# Shaping a nanobody against a bacterial glyoxalase domain protein

The starting design is a nanobody (VHH) with no settled place on its target, a bacterial glyoxalase domain protein. The prediction cannot say with confidence how its three binding loops, CDR1, CDR2 and CDR3, meet the surface.

Target sequence: MDPGGDFWLNVGQQEPMHFVFSAQTCQEVDAFYQAALAAGGKDNGAPSERKNYHVGYYAAFVIDPDGNNIEAVYHKK

Starting nanobody: QLQLVESGGGLVQAGGSMRLSCAASRNISFIVMGWHRQAPGKQRELVAKIPFILTDYADSVKGRFTISRDNTKNTVYLQMNSLKVEDTAVYYCAALALSNNREYWGQGTQVTVSS

Folding the sequences together gives this model.
């Protein structure tokens, strides 16, 4: 039963979330990406430097089976 | 709906090694897993975590403890080497399920390091 338009927004699933995990090397970002895809994640950004974010921002993104954006990032020095 | 069962604890002499296991009741590929410990009279502290394949350790255990996972067996391990009396604690397996942001905890397994 939909008791009103806003009821579904308050009772249903929340919006997909964005989770960020720190890596200690570029190789760990690469490994995270490959492992997450192998486990059933969907590609959302292959490992690369994201210069438009910050100098040295090396990151990859995968969508998990529940729709969350999972990011691994390494901050180069 | 995630159940965690620790095993492998017991008595060990200082300088020895021990491997703890944590069996999860479902797939853990997209679950952040970790180990915590609580010594008598102290607050529970993070020992190691393994978000996916990334690892992070408390300073007191770096170089001595290794966390790993086998997603095909839904199991997380803590290999503890060069054990010290101060490592004596109840060790808990913990999980953070990202889909609902819920924490799940095992019942704990006692590790006792004797001199």
């Amino acid at each position: 039963m939909d008791p009103g338009g806003d009821f579904w927004l308050n009772v249903g699933q929340q919006e997909p979330m964005h989770f960020v995990f720190s890596a200690q090397t570029c190789q760990e970002v690469d490994a995270f990406y490959q492992a997450a895809l192998a486990a059933g994640g969907k590609d959302n950004g292959a490992p690369s430097e994201r210069k438009n974010y910050h100098v040295g921002y090396y990151a990859a993104f995968v969508i998990d089976p529940d729709g969350n954006n999972i990011e691994a990032v390494y901050h180069k020095k | 709906q995630l159940q965690l069962v620790e095993s492998g604890g017991g008595l060990v002499q200082a300088g020895g090694s021990m491997r703890l296991s944590c069996a999860a009741s479902r797939n853990i590929s997209f679950i952040v897993m970790g180990w915590h410990r609580q010594a008598p009279g102290k607050q529970r502290e993070l020992v190691a975590k393994i978000p996916f394949i990334l690892t992070d350790y408390a300073d007191s255990v770096k170089g001595r403890f290794t966390i790993s996972r086998d997603n095909t067996k839904n199991t997380v391990y803590l290999q503890m080497n060069s054990l010290k009396v101060e490592d004596t604690a109840v060790y808990y397996c913990a999980a953070l399920a990202l889909s609902n942001n819920r924490e799940y905890w095992g019942q704990g397994t006692q590790v006792t390091v004797s001199s």

All structures and binding effects here are computed, and only experiments could confirm them. Residues are numbered sequentially along each chain, without an antibody numbering scheme. Each variant adds mutations to the best nanobody so far, called the template, and is compared with it.

1. P51M + F52Y reduces predicted binding. In CDR2, a rigid proline becomes a flexible methionine, and the neighbouring aromatic ring gains a hydroxyl. The nanobody has no reliable placement before or after, so contacts cannot explain the loss.

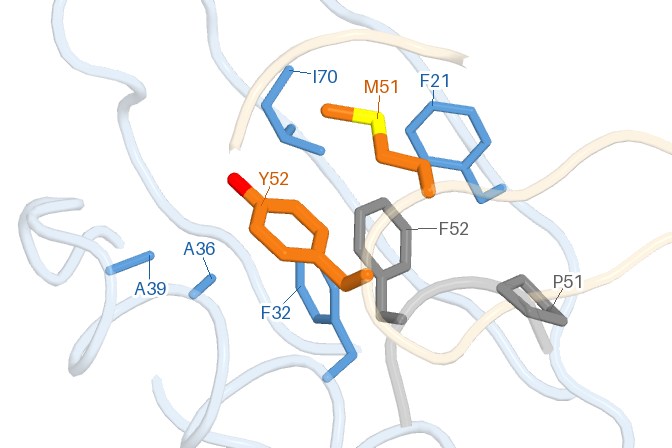
P51M and F52Y near target F21, F32 and I70, with old side chains in gray, new ones in orange and target residues in blue. Throughout, dashed lines are the polar contacts of just the one model drawn; the discussion ignores those that don't recur across predictions.

2. L54I + S99D comes out behind in the prediction. The first mutation moves the branch point of a hydrophobic CDR2 side chain, and the second puts a negative charge in CDR3. The pose remains uncertain, and neither change can be singled out.

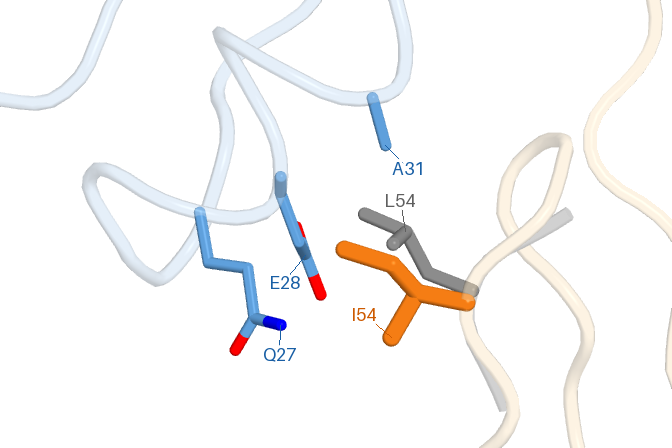
L54I beside target Q27, E28 and A31, with the earlier nanobody overlaid on the variant's pose.

3. S29R + L54D gives a predicted loss. CDR1 gains a positive charge, while CDR2 trades a hydrophobic leucine for a short acidic side chain. There is still no dependable interface to interpret.

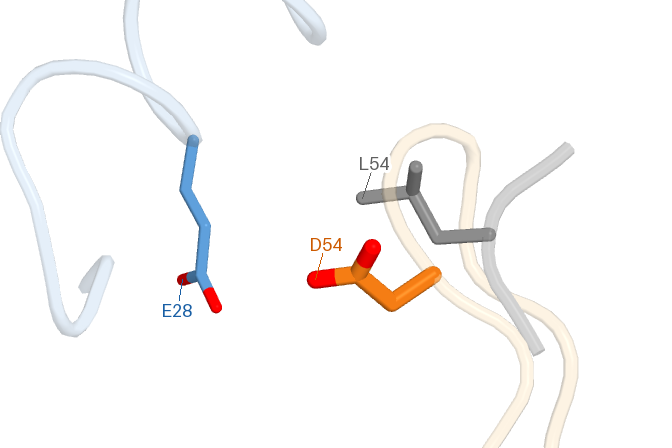
L54D and target E28, with the earlier nanobody overlaid on the variant's pose.

4. F30P + P51T is inferior by the score. CDR1 exchanges an aromatic ring for a proline, which restricts the backbone, and CDR2 gives up its own proline for a small polar residue. The placement stays unresolved, and the starting design remains the template.

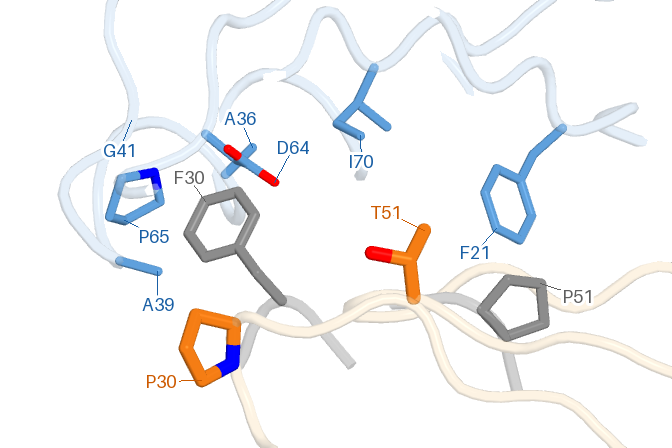
F30P and P51T with target F21, A36, A39, P65 and I70.

5. With S29A + N101R, predicted affinity rises. The nanobody now adopts a well-defined pose, yet the new residues hardly take part: A29 in CDR1 only grazes target A39, and R101 in CDR3 just brushes target F19. Such light contacts do not explain the gain, and either mutation could be responsible. Both are carried forward in the new template.

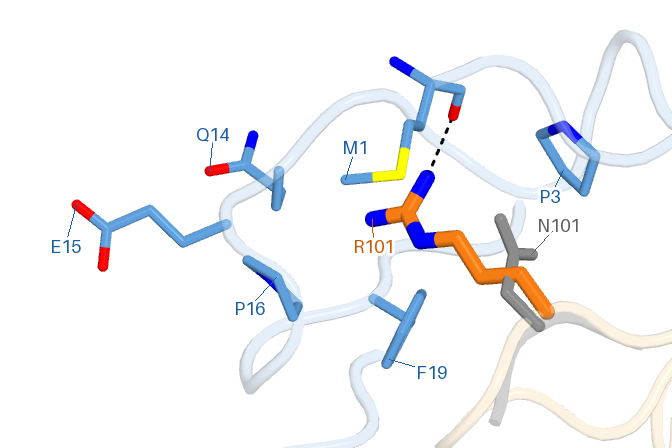
N101R with target Q14, E15, P16 and F19, the earlier nanobody overlaid on the variant's pose.

6. L54K causes a large predicted loss. In the template, this CDR2 leucine rests against target F21, A23 and E28, where strand, loop and helix come together. Lysine might seem a good partner for the glutamate, but the variant loses its defined pose altogether. The spot probably needs a compact hydrophobic group and cannot repay the cost of burying a charge.

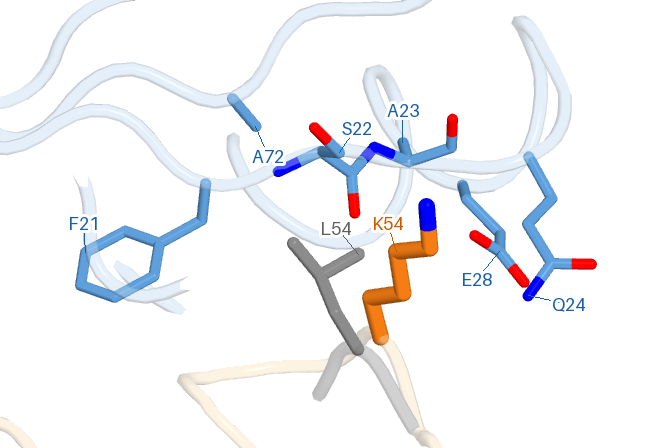
L54K among target F21, A23, E28 and A72, with the variant overlaid on the template's pose.

7. V32Y + L98D lowers predicted affinity. The template's V32 in CDR1 touches target F21, and its L98 in CDR3 lies against target F19 and F21. With a bulky ring at one position and a carboxylate at the other, the pose becomes uncertain. Crowding, or a charge facing these aromatic strand residues, could each account for that.

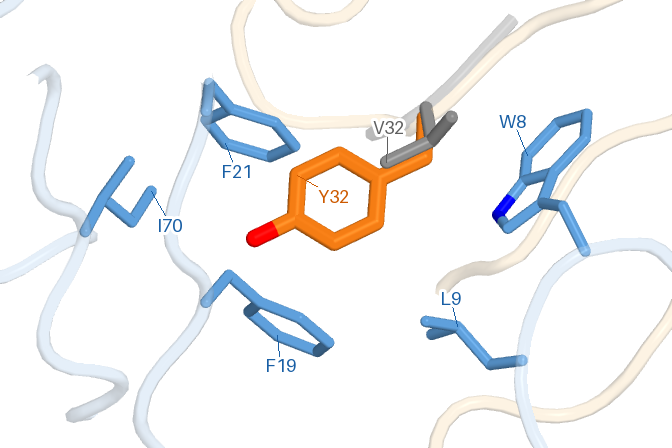
V32Y near target W8, L9, F19, F21 and I70.

8. P51Y improves predicted binding by a wide margin. The CDR2 proline reaches only target F21, whereas tyrosine spans F21, F32 and I70, linking the target's strands to its helix. The pose shifts as well. Nanobody F52 leaves target F21 and I70 for the helical alanines A35, A36 and A39, and nanobody I53 loses contact with target F32. The tyrosine appears to fill the hydrophobic site while freeing its neighbour to cover more of the helix. This variant becomes the template.

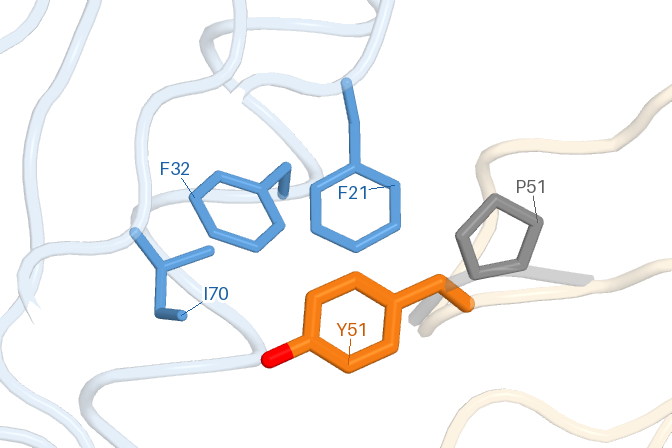
P51Y with target F21, F32 and I70.

9. F52I + E103T comes out ahead in the prediction. Isoleucine in CDR2 keeps the contacts with target F32, A35 and A36 but gives up A39. As the pose adjusts, nanobody I53 leaves target E28 and regains target F32, a better chemical match. Position 103 in CDR3 has no lasting contact in either form. A closer fit along the helix is plausible, although removing the glutamate's charge could also matter. Both mutations join the template.

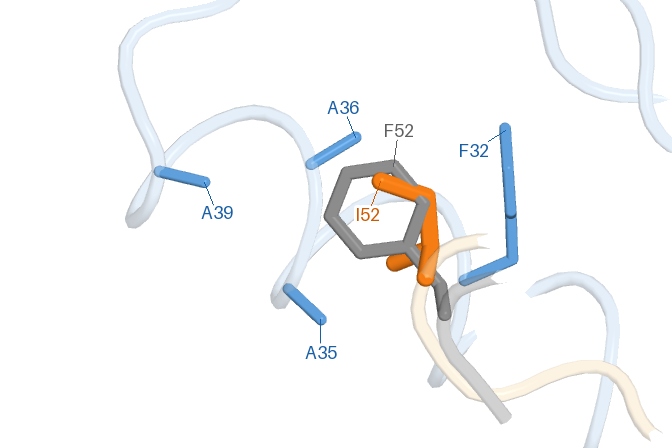
F52I beside target F32, A35, A36 and A39.

10. L98F reduces predicted binding. The larger CDR3 residue keeps target F19 and F21 and adds I70, and a shift in pose brings nanobody V32, H36 and A94 against target W8. However, nanobody S99 loses its hydrogen bonds to target D66 and N68. The extra hydrophobic contact apparently does not make up for the altered seating and lost polar bonds.

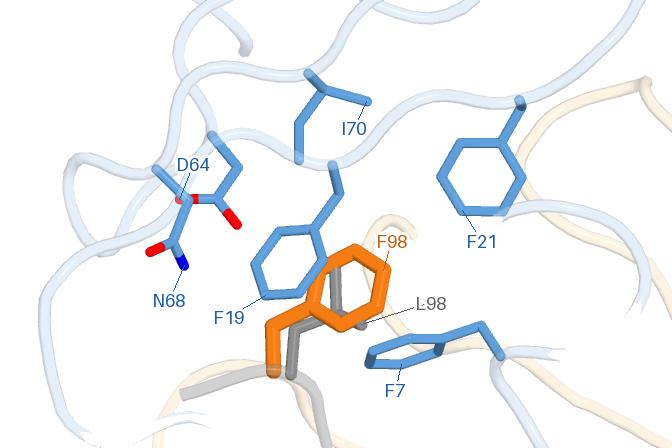
L98F with target F19, F21, N68 and I70, the earlier nanobody overlaid on the variant's pose.

11. With Y51L + L98M, predicted affinity falls steeply. Leucine at 51 retains target F21 but no longer reaches F32 or I70, while methionine at 98 keeps target F19 and swaps F21 for I70. Nanobody L54 also parts from target E28, and nanobody S99 loses its hydrogen bond to target N68. Disturbing CDR2 and CDR3 together seems to loosen the fit around the central hydrophobic patch.

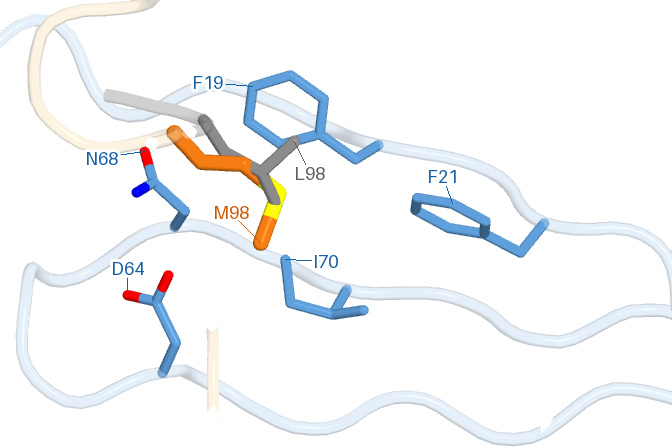
L98M near target F19, F21, D64, N68 and I70.

12. I53L + R101T is a predicted loss. Leucine in CDR2 holds on to target A31 and F32 and adds A35. In CDR3, threonine lacks even the glancing contacts that arginine makes with target M17 and F19. The arginine may contribute more than those contacts suggest, or leucine may suit the helix less well, but this pair cannot separate the two.

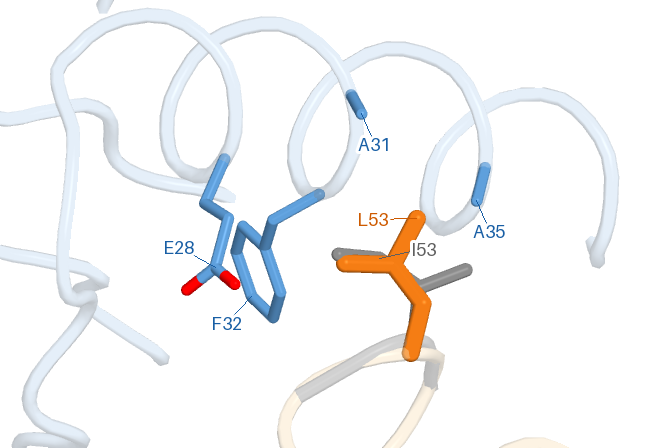
I53L alongside target E28, A31, F32 and A35.

13. Y51M + S99R leaves predicted binding essentially unchanged. Methionine touches target F21 but loses the tyrosine's contacts with F32 and I70, and nanobody L98 slips off target F21. In CDR3, arginine replaces the serine's hydrogen bonds to target D66 and N68 with a salt bridge to D66. That charge pair may offset the lost packing, though neither mutation is tested alone. The template stays as it is.

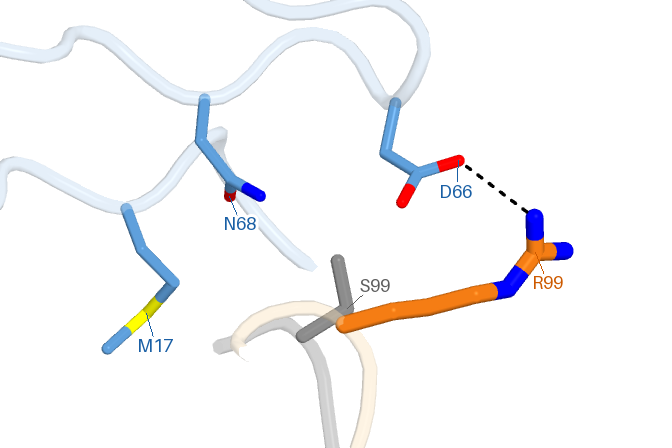
S99R with target M17, D66 and N68.

14. Y51P + I52F comes out far behind in the prediction. This restores the original CDR2: proline contacts only target F21, and phenylalanine returns to target F21, F32 and I70, abandoning the helical alanines. The pose moves, and nanobody L54 loses target F32. The result supports the idea that positions 51 and 52 do better when one covers the strands and the other extends along the helix.

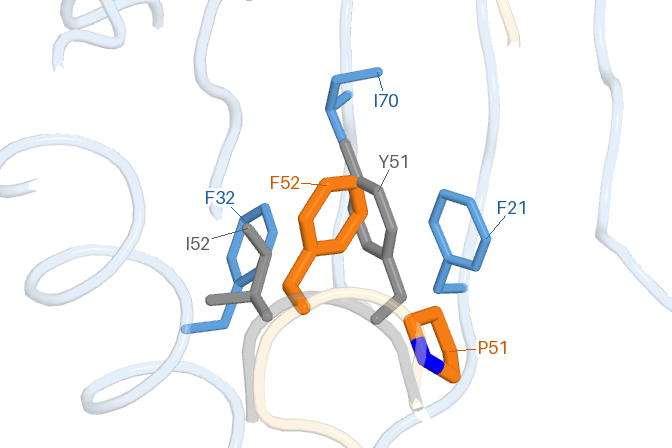
Y51P and I52F with target F21, F32 and I70, the earlier nanobody overlaid on the variant's pose.

15. I52V + L54N sharply reduces predicted binding. Valine keeps the same helical partners as isoleucine. Asparagine, however, only skims target E28 and F32, where leucine sits snugly against F21, A23, E28 and F32. Elsewhere, nanobody V32 and L98 both lose target F21, and nanobody F30 loses target G40. The polar residue at 54 is the likelier cause, given the result with L54K.

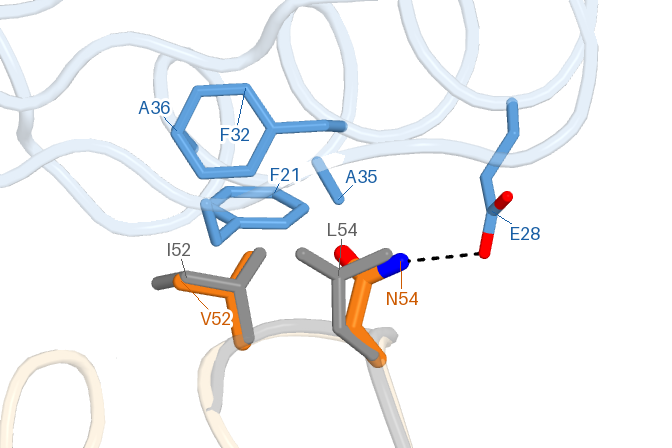
I52V and L54N near target F21, E28, F32 and A35, with the earlier nanobody overlaid on the variant's pose.

16. F30M + I53W is markedly inferior by the score. The template's F30, in CDR1, nestles among target A36, A39, G40, G41, D64 and P65 at the end of the helix, while its I53 lies on target A31 and F32. The variant can no longer be placed reliably. Losing the flat ring, forcing a large tryptophan against the helix, or both may be to blame.

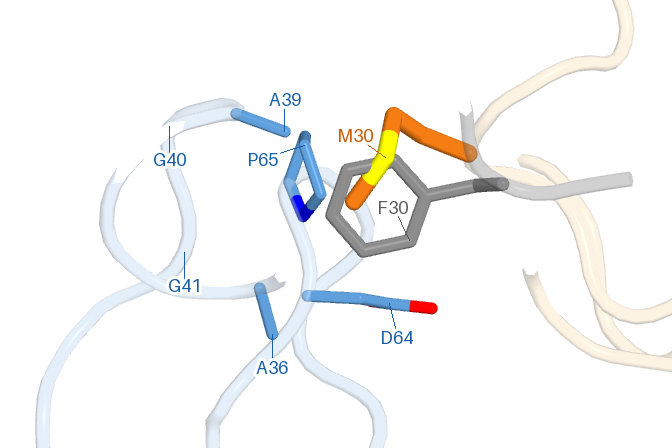
F30M among target A36, A39, G40, G41, D64 and P65.

17. I53V makes no clear difference to predicted binding. Valine is one carbon smaller but has the same branching next to the backbone, and it still meets target A31 and F32. The extra carbon seems to add little on this part of the helix. The template keeps its isoleucine.

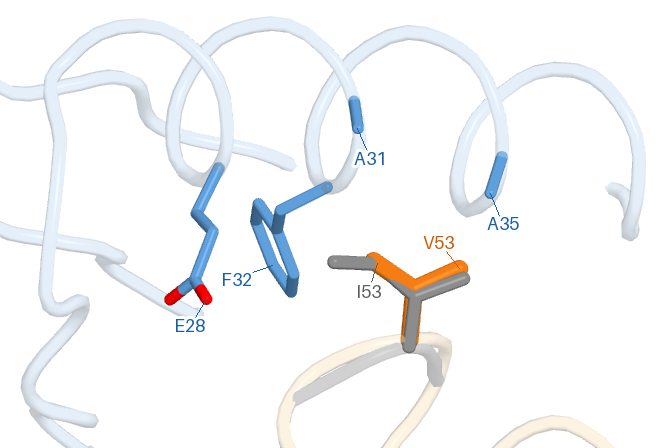
I53V beside target E28, A31, F32 and A35.

18. With F30Y + I52M, predicted affinity falls. Tyrosine forms hydrogen bonds to the backbone of target A36 and G41 but loses the close packing against G40 and G41. Methionine keeps target F32, A35 and A36, and the pose shifts so that nanobody I53 touches target E28. Making room for the hydroxyl may cost more than its bonds return, although methionine's flexibility could also count against the variant.

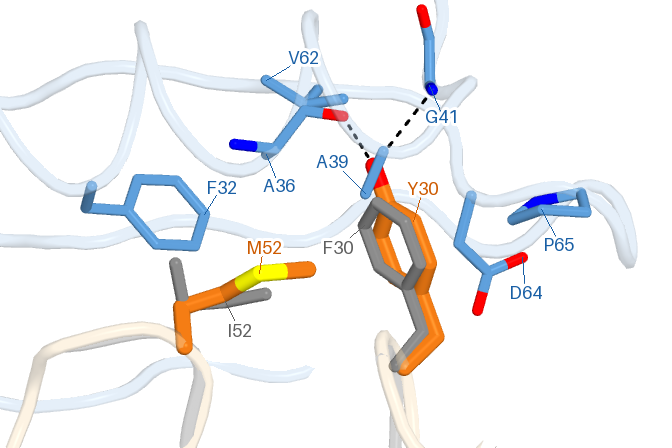
F30Y and I52M with target F32, A36, G41 and P65, the earlier nanobody overlaid on the variant's pose.

19. F30H brings a large predicted loss. Histidine makes a hydrogen bond to the backbone of target A39 and stays against A39, D64 and P65, but it loses A36, G40 and G41. The pose changes, and nanobody L54 separates from target E28. As a single mutation, this is good evidence that the site prefers a full nonpolar ring to a smaller, more polar one.

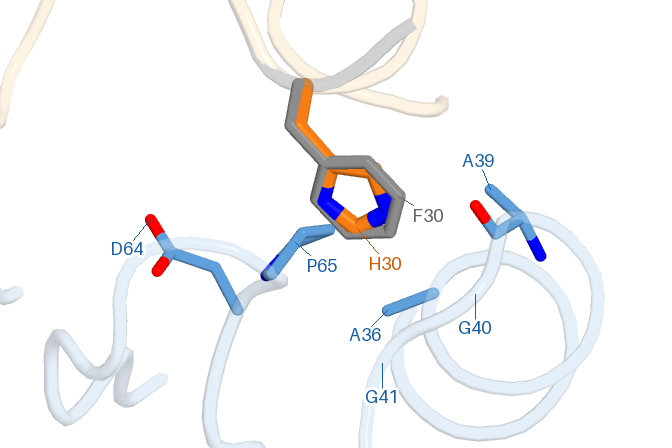
F30H among target A36, A39, G40, G41, D64 and P65, with the earlier nanobody overlaid on the variant's pose.

The best design overall is variant 9, which carries S29A + P51Y + F52I + N101R + E103T. Its predicted binding is far better than that of the starting design, and its interface is modelled with confidence.

Final nanobody: QLQLVESGGGLVQAGGSMRLSCAASRNIAFIVMGWHRQAPGKQRELVAKIYIILTDYADSVKGRFTISRDNTKNTVYLQMNSLKVEDTAVYYCAALALSNRRTYWGQGTQVTVSS

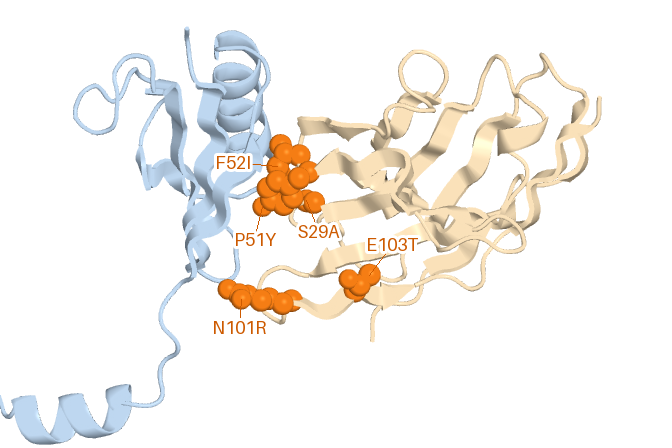
The whole final complex, with the target in pale blue, the nanobody in pale orange and side chains that differ from the start as orange spheres.

The predictions favor a binder that covers the hydrophobic surface formed by target F19, F21 and I70 on the strands and F32 and the nearby alanines on the helix. CDR2 does much of this work. Tyrosine at nanobody position 51 bridges strands and helix and gives the clearest single gain. Isoleucine at 52 follows the helix, isoleucine or valine serves at 53, and leucine at 54 fits beside target F21 and F32.

The other loops flank this core. In CDR1, the predictions favor phenylalanine at 30 for the niche at the helix end, and valine at 32 against target F21. In CDR3, they favor leucine at 98 and a partner for target D66 at 99: serine, or possibly arginine. Nanobody A29 and R101 are worth keeping because the defined pose arrives with that pair, although their role is unexplained.

The changes to avoid are charged or polar residues at nanobody position 54, replacements for F30, a return to proline at 51 and a larger ring at 98. Bulky aromatics at 32 or 53 and acidic residues at 98 or 99 are also suspect, though they appear only in paired mutations. On this target, an added contact or hydrogen bond can still come with a predicted loss when it disturbs the fit elsewhere.